Mutations in a minibinder against a bacterial ester cyclase

Target, a bacterial ester cyclase: MTAEQNKAIFLRFMDELRKGNLAIIDEVCSPDFAFHSPNWPNWLRGLEGARKLATYGRTLFRDTHGTLDAIIAEGDKVAVRWTLTGTWIGERRPGLPDYGEKVVVGAMSWYRFVDGKIAEDWGTEVFWPSGTPESEIREWRGNP

Starting binder: MSRRERRREEALEALREFADELAEKYGGEEEFEELVEKVEEAGDDAMEIIDLGLDLALEFDLDDEDLYELMRLFWRIAFPE

Modelled complex:
């Protein structure tokens, strides 16, 4: 699979997930899928792990709007930078938003593909609480 | 009993009541009874509790409101302040 083919697969994956179609995971994710996060235990594995990851994301936010700020692909890698706005309804802990707070999330994600399937997902994110100046959010988003 | 333990027990009782509501709405009385038992056995293992909830959410295709309430109760059990 070429880098451009992997990029196209990823874009379709994200579009189907945005529509709520978790069945896309069975089609485009590897049975050996692994999610990596420094802030999240590495127990999300395989297709079931991918489904749980997508479902867990639904538990954190409501009324979401996402923007893909950039996407690049080279070799077996796809990297994305994206911004999400929504209302936080997830866990309340120090360093996380309050329940019901309107937030902006900036994220960078790094994917490894094997034979046209998503095999690994590294991601990290940052939160801007309500009241954050638009200029700070615009600085994150930069130019496409 | 500590304040933390009392809050956890209150959240567990709320979960038991909500699990009965889910069983009535979606079926799966045995699965929701087992959920409550496994959450009690998990103690303060937040990731295990979350994983149990995600298992059922996927199995029964819980609607958004039920999923939100289930996870909110799990947060209170895992982090009872």
């Amino acid at each position: 699979m070429t880098a451009e083919q992997n990029k196209a697969i990823f874009l379709r994956f994200m579009d189907e997930l945005r529509k709520g179609n978790l069945a896309i995971i069975d089609e485009v994710c590897s049975p050996d899928f692994a999610f990596h996060s420094p802030n999240w235990p590495n127990w999300l594995r395989g297709l079931e792990g991918a489904r749980k990851l997508a479902t867990y994301g639904r538990t954190l936010f409501r009324d979401t709007h996402g923007t893909l700020d950039a996407i690049i692909a080279e070799g077996d890698k796809v990297a994305v930078r994206w911004t999400l706005t929504g209302t936080w309804i997830g866990e309340r802990r120090p360093g996380l938003p309050d329940y019901g707070e309107k937030v902006v999330v900036g994220a960078m994600s790094w994917y490894r593909f094997v034979d046209g399937k998503i095999a690994e997902d590294w991601g990290t994110e940052v939160f801007w609480p309500s009241g954050t100046p638009e200029s700070e959010i615009r600085e994150w988003r930069g130019n496409p | 009993m500590s304040r933390r333990e009392r809050r956890r027990e209150e959240a567990l009782e709320a979960l038991r009541e909500f699990a009965d509501e889910l069983a009535e709405k979606y079926g799966g009385e045995e699965e929701f009874e087992e959920l409550v038992e496994k959450v009690e056995e998990a103690g303060d293992d937040a990731m295990e509790i979350i994983d149990l909830g995600l298992d059922l959410a996927l199995e029964f295709d819980l609607d958004d409101e039920d999923l939100y309430e289930l996870m909110r109760l799990f947060w209170r059990i895992a982090f009872p302040e």

All structures are computed rather than measured, as is every verdict on whether a mutation helps, harms or maintains binding.

The first candidate combines E59K and Y68Q. Binder Glu59, in helix 3, has no steady target contact, while Tyr68, in helix 4, packs against target Arg62 and Ile89. The candidate scores above the starting design and becomes the template for further mutations. Lys59 also stays clear of the target, Gln68 keeps only the Ile89 contact, and binder Trp75 loses target Tyr56. These contacts do not explain the gain, and neither mutation can be credited alone.

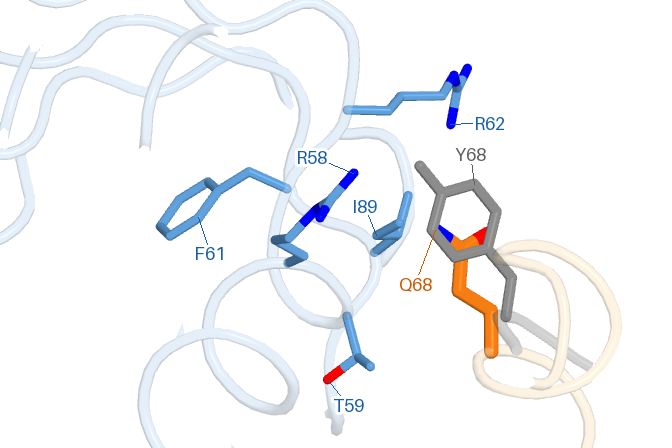
Y68Q near target Arg58, Arg62 and Ile89, with the old side chain gray, the new one orange and target residues blue. Dashes in these pictures mark polar contacts in a single prediction; the text goes by what most predictions agree on, which may be fewer bonds.

L58A is paired with the reversion Q68Y. Binder Leu58, in helix 3, rests on target Arg51 and Lys52, and Gln68 on Ile89. The pair scores far below the template, with no reliable binding mode predicted. Since the starting design accommodates Tyr68, the likelier cause is that alanine is too short to cover the aliphatic stems of Arg51 and Lys52.

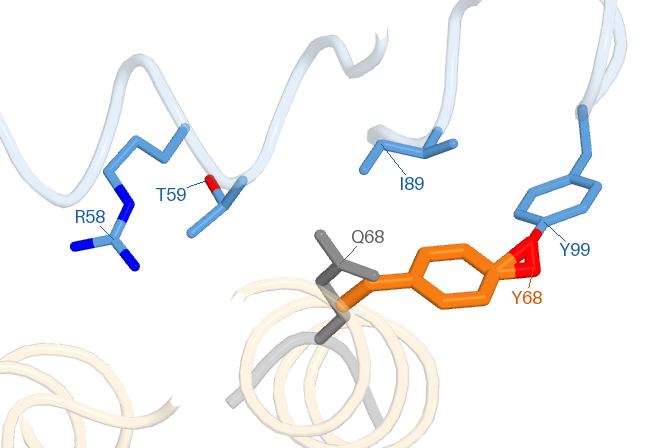
Q68Y near target Arg58, Thr59 and Ile89.

L54Q and D55F alter neighbors in helix 3. Leu54 packs against target Lys52, Thr55 and Tyr56; Asp55 forms a salt bridge with Lys52 but lies near the like-charged Glu48. This candidate scores below the template and docks differently. Gln54 hydrogen-bonds to the backbone of target Gly106, Ala107 and Met108, and Phe55 meets Glu139. Removing a hydrophobic contact and a salt bridge together probably undermines the original arrangement.

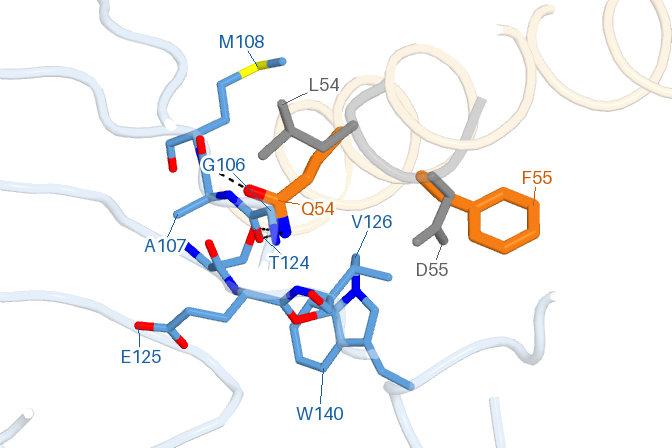
L54Q and D55F near target Gly106, Ala107 and Met108, with the old binder laid onto the new pose.

The next candidate carries L54Y and Q68I, replacing the leucine that touches target Lys52, Thr55 and Tyr56 and the glutamine that touches Ile89. It scores far below the template, and its placement is uncertain. Tyrosine may be too bulky for the leucine's niche, although a contribution from Ile68 cannot be excluded.

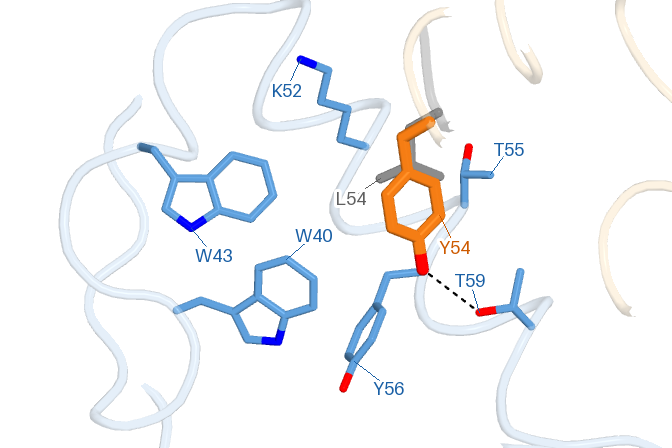
L54Y among target Trp43, Lys52, Thr55 and Tyr56.

L58W enlarges the binder side chain lying across target Arg51 and Lys52. The result is far below the template. No dependable complex emerges, suggesting that an indole ring fits poorly against these residues.

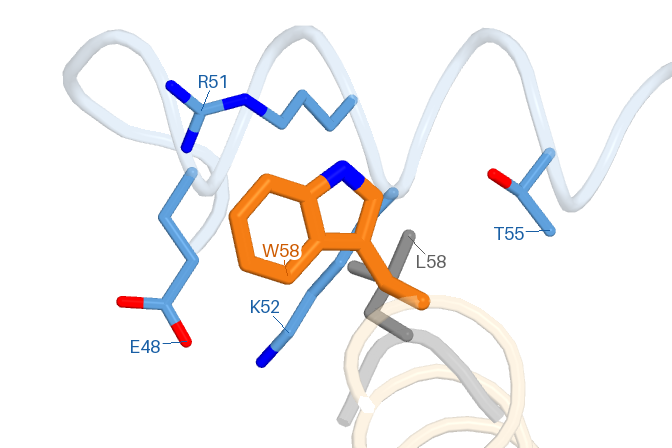
L58W beside target Glu48, Arg51 and Lys52.

L54Q on its own puts an amide in place of the leucine nestled against target Lys52, Thr55 and Tyr56. It scores far below the template and yields no convincing pose. Glutamine is close to leucine in size, so the likely problem is burying a polar group where nonpolar packing is needed.

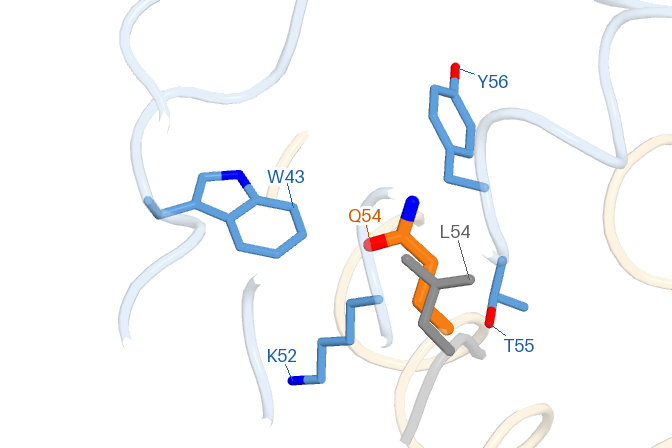
L54Q near target Lys52, Thr55 and Tyr56, with the variant laid onto the earlier design's pose.

Q68L replaces the binder glutamine that leans on target Ile89. The candidate scores level with the template, which is retained. Leu68 makes the same contact, so greater hydrophobicity appears to add little here.

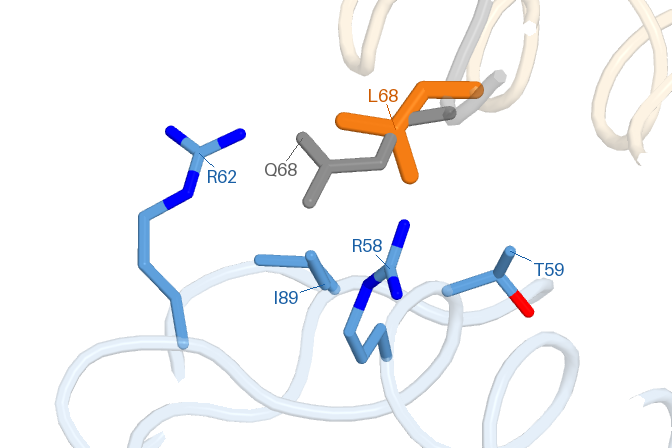
Q68L near target Arg58, Arg62 and Ile89.

L58F introduces a phenyl ring where the binder's leucine covers target Arg51 and Lys52. It scores far below the template, with no well-defined docking. Given the tryptophan result, hydrophobicity alone seems insufficient; leucine's size and branched shape probably matter.

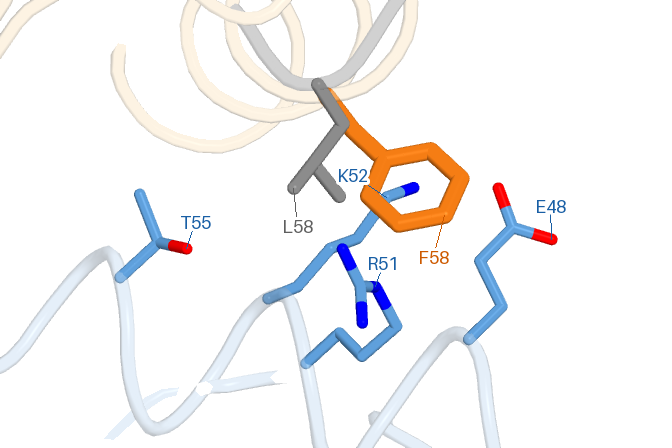
L58F beside target Arg51, Lys52 and Thr55.

W75Y and F79E change helix 4 and the loop after it, where binder Trp75 touches target Glu91 and Phe79 touches Arg93. Together they score above the template, and both are carried forward. Tyr75 hydrogen-bonds to target Thr59 and packs on Gly90 and Glu91. Glu79 forms a salt bridge with target Arg92, and binder Arg72 gains contact with target Tyr99. A hydroxyl for the threonine and an acid for the arginine-rich loop are both plausible benefits, but their shares cannot be separated.

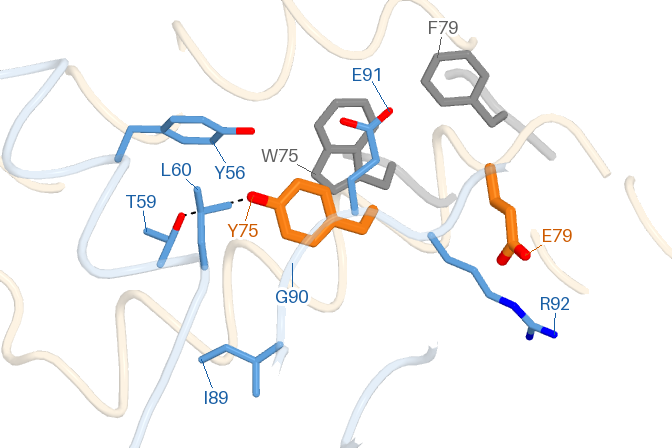
W75Y and F79E near target Thr59, Gly90, Glu91 and Arg92.

L54W replaces a leucine that now contacts target Trp43 as well as Lys52, Thr55 and Tyr56. This candidate falls far below the template and cannot be placed with confidence. Like tyrosine, tryptophan probably overfills the space.

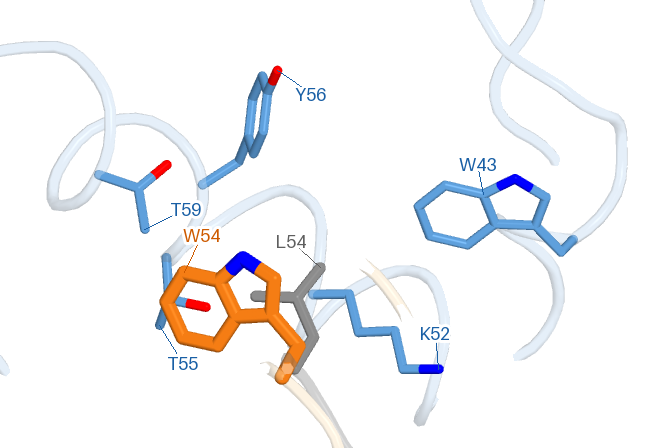
L54W among target Trp43, Lys52, Thr55 and Tyr56.

R8V lies in binder helix 1, where Arg8 has no lasting contact with the target. The candidate scores about even with the template and is not adopted. Val8 also makes no contact, consistent with a position that matters little to the interface.

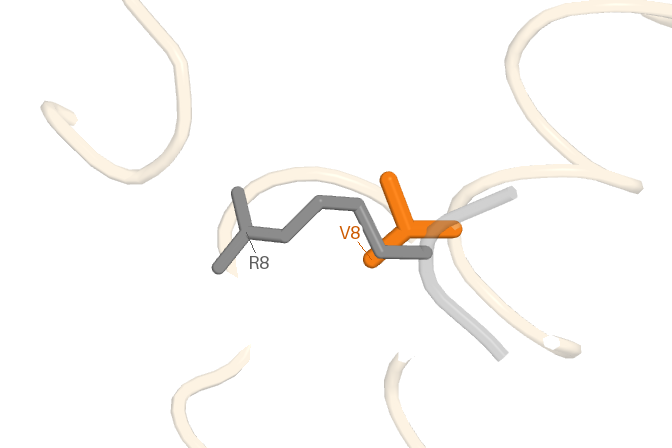
R8V, with no target residue close enough to be drawn.

L56I changes a residue of binder helix 3 that does not steadily touch the target. It scores above the template and replaces it. Ile56 makes no contact either, but binder Met47 gains packing on target Trp43 and binder Leu67 on target Thr55, while binder Arg76 approaches the like-charged target Arg92. The effect is presumably indirect, perhaps a small adjustment in how the binder's helices sit.

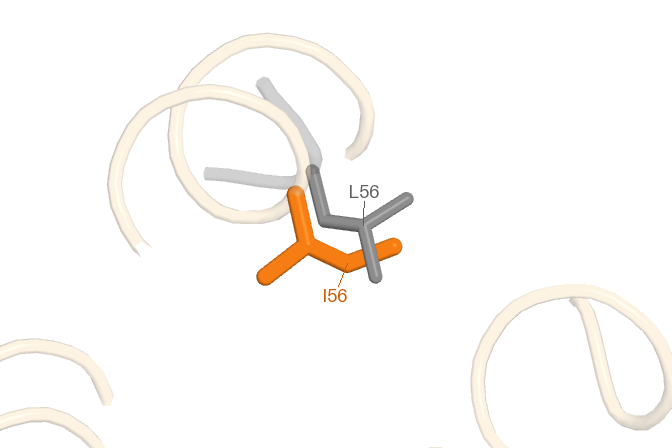
L56I, with no target residue within drawing range.

D55E lengthens the binder acid that pairs with target Lys52 and lies near Glu48. It scores on a par with the template, so aspartate stays. Glu55 keeps the salt bridge and avoids Glu48, and binder Ile50 picks up target Trp40. Either acid appears adequate for Lys52.

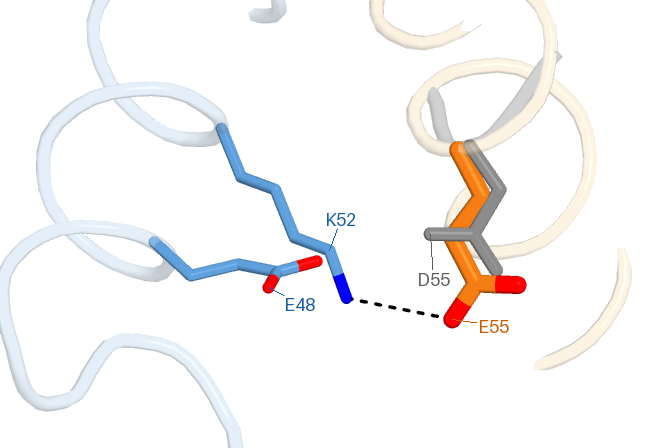
D55E beside target Glu48 and Lys52.

F74I removes an aromatic ring from binder helix 4 that has no steady target partner. The candidate scores above the template and becomes the new one. Ile74 likewise stays off the target, but neighboring Tyr75 gains contact with target Tyr56. Repacking within the binder may seat that tyrosine better.

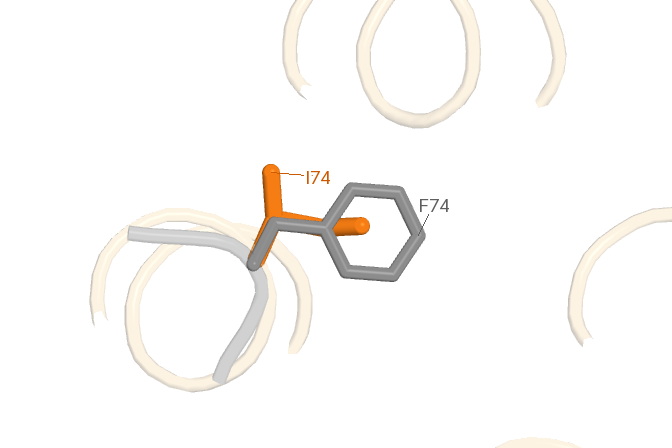
F74I, with no target residue near enough to show.

Q68W replaces a glutamine that now hydrogen-bonds to the backbone of target Arg58 and packs on Ile89. It scores about the same as the template and is not kept. Trp68 preserves both interactions and reaches target Arg62, which also forms a salt bridge with binder Glu65. However, binder Asp51 loses its hydrogen bond to target Trp43, and Tyr75 loses target Tyr56, so gains and losses may cancel.

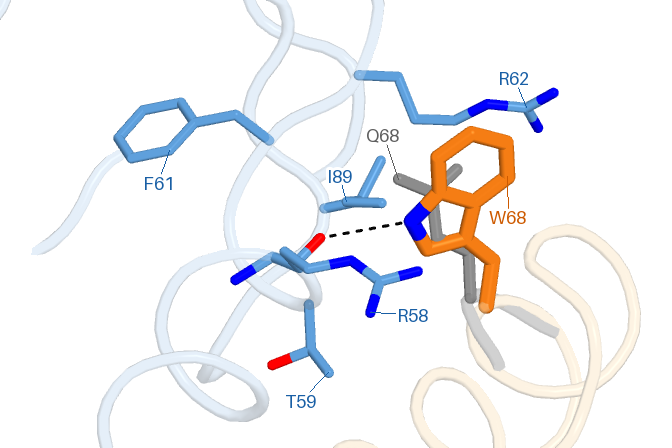
Q68W near target Arg58, Arg62 and Ile89.

Y75L replaces the binder tyrosine that packs against target Tyr56, Thr59, Gly90 and Glu91 and hydrogen-bonds to Thr59. It scores far below the template. Leu75 keeps the other three contacts but loses Thr59 entirely; binder Ile50 also loses target Glu91, and Asp51 its hydrogen bond to target Trp43. The ring's reach and its hydroxyl probably both help to hold this region in place.

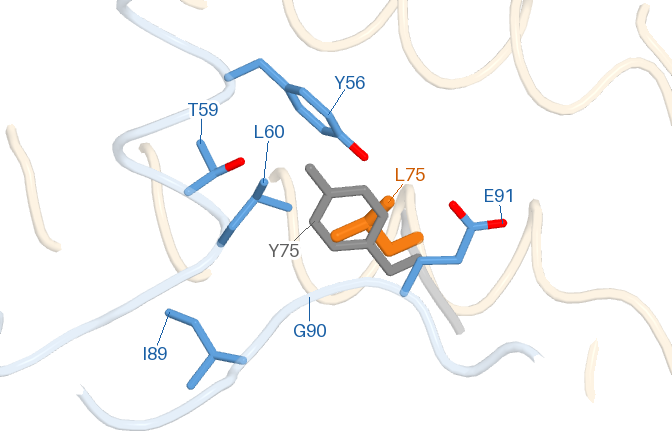
Y75L among target Tyr56, Thr59, Gly90 and Glu91.

The best design carries L56I, E59K, Y68Q, F74I, W75Y and F79E. It scores far above the starting binder, and its interface is predicted with confidence.

Final binder: MSRRERRREEALEALREFADELAEKYGGEEEFEELVEKVEEAGDDAMEIIDLGLDIALKFDLDDEDLQELMRLIYRIAEPE

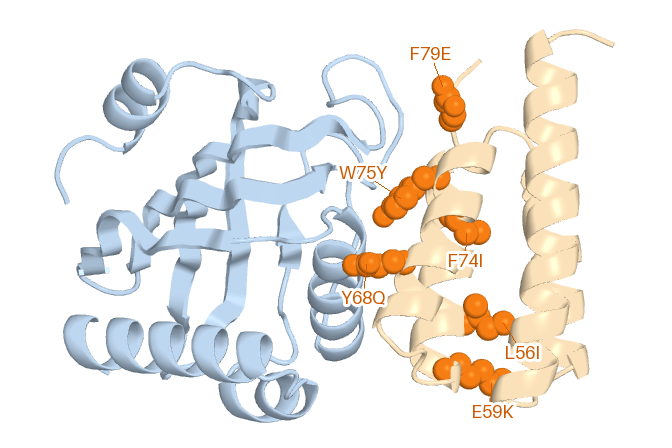
The final complex, with the target pale blue, the binder pale orange and side chains that differ from the start as orange spheres.

The predictions favor a binder that presents two leucines from helix 3: Leu54 against target Trp43, Lys52, Thr55 and Tyr56, and Leu58 across target Arg51 and Lys52. Aromatic rings at either position and glutamine at 54 are best avoided, as is probably alanine at 58. Target Lys52 pairs with binder Asp51 and an acid at 55, either aspartate or glutamate.

On helix 4, the predictions favor tyrosine over leucine at 75, where it packs against target Tyr56, Gly90 and Glu91 and hydrogen-bonds to Thr59. Glu79 lies against target Arg92, although it was not tested alone and its salt bridge is absent from the final model. Binder position 68 is permissive, accepting glutamine, leucine or tryptophan beside target Ile89. Away from direct contact, isoleucines at binder positions 56 and 74 improve predicted binding, apparently by supporting the residues that meet the target.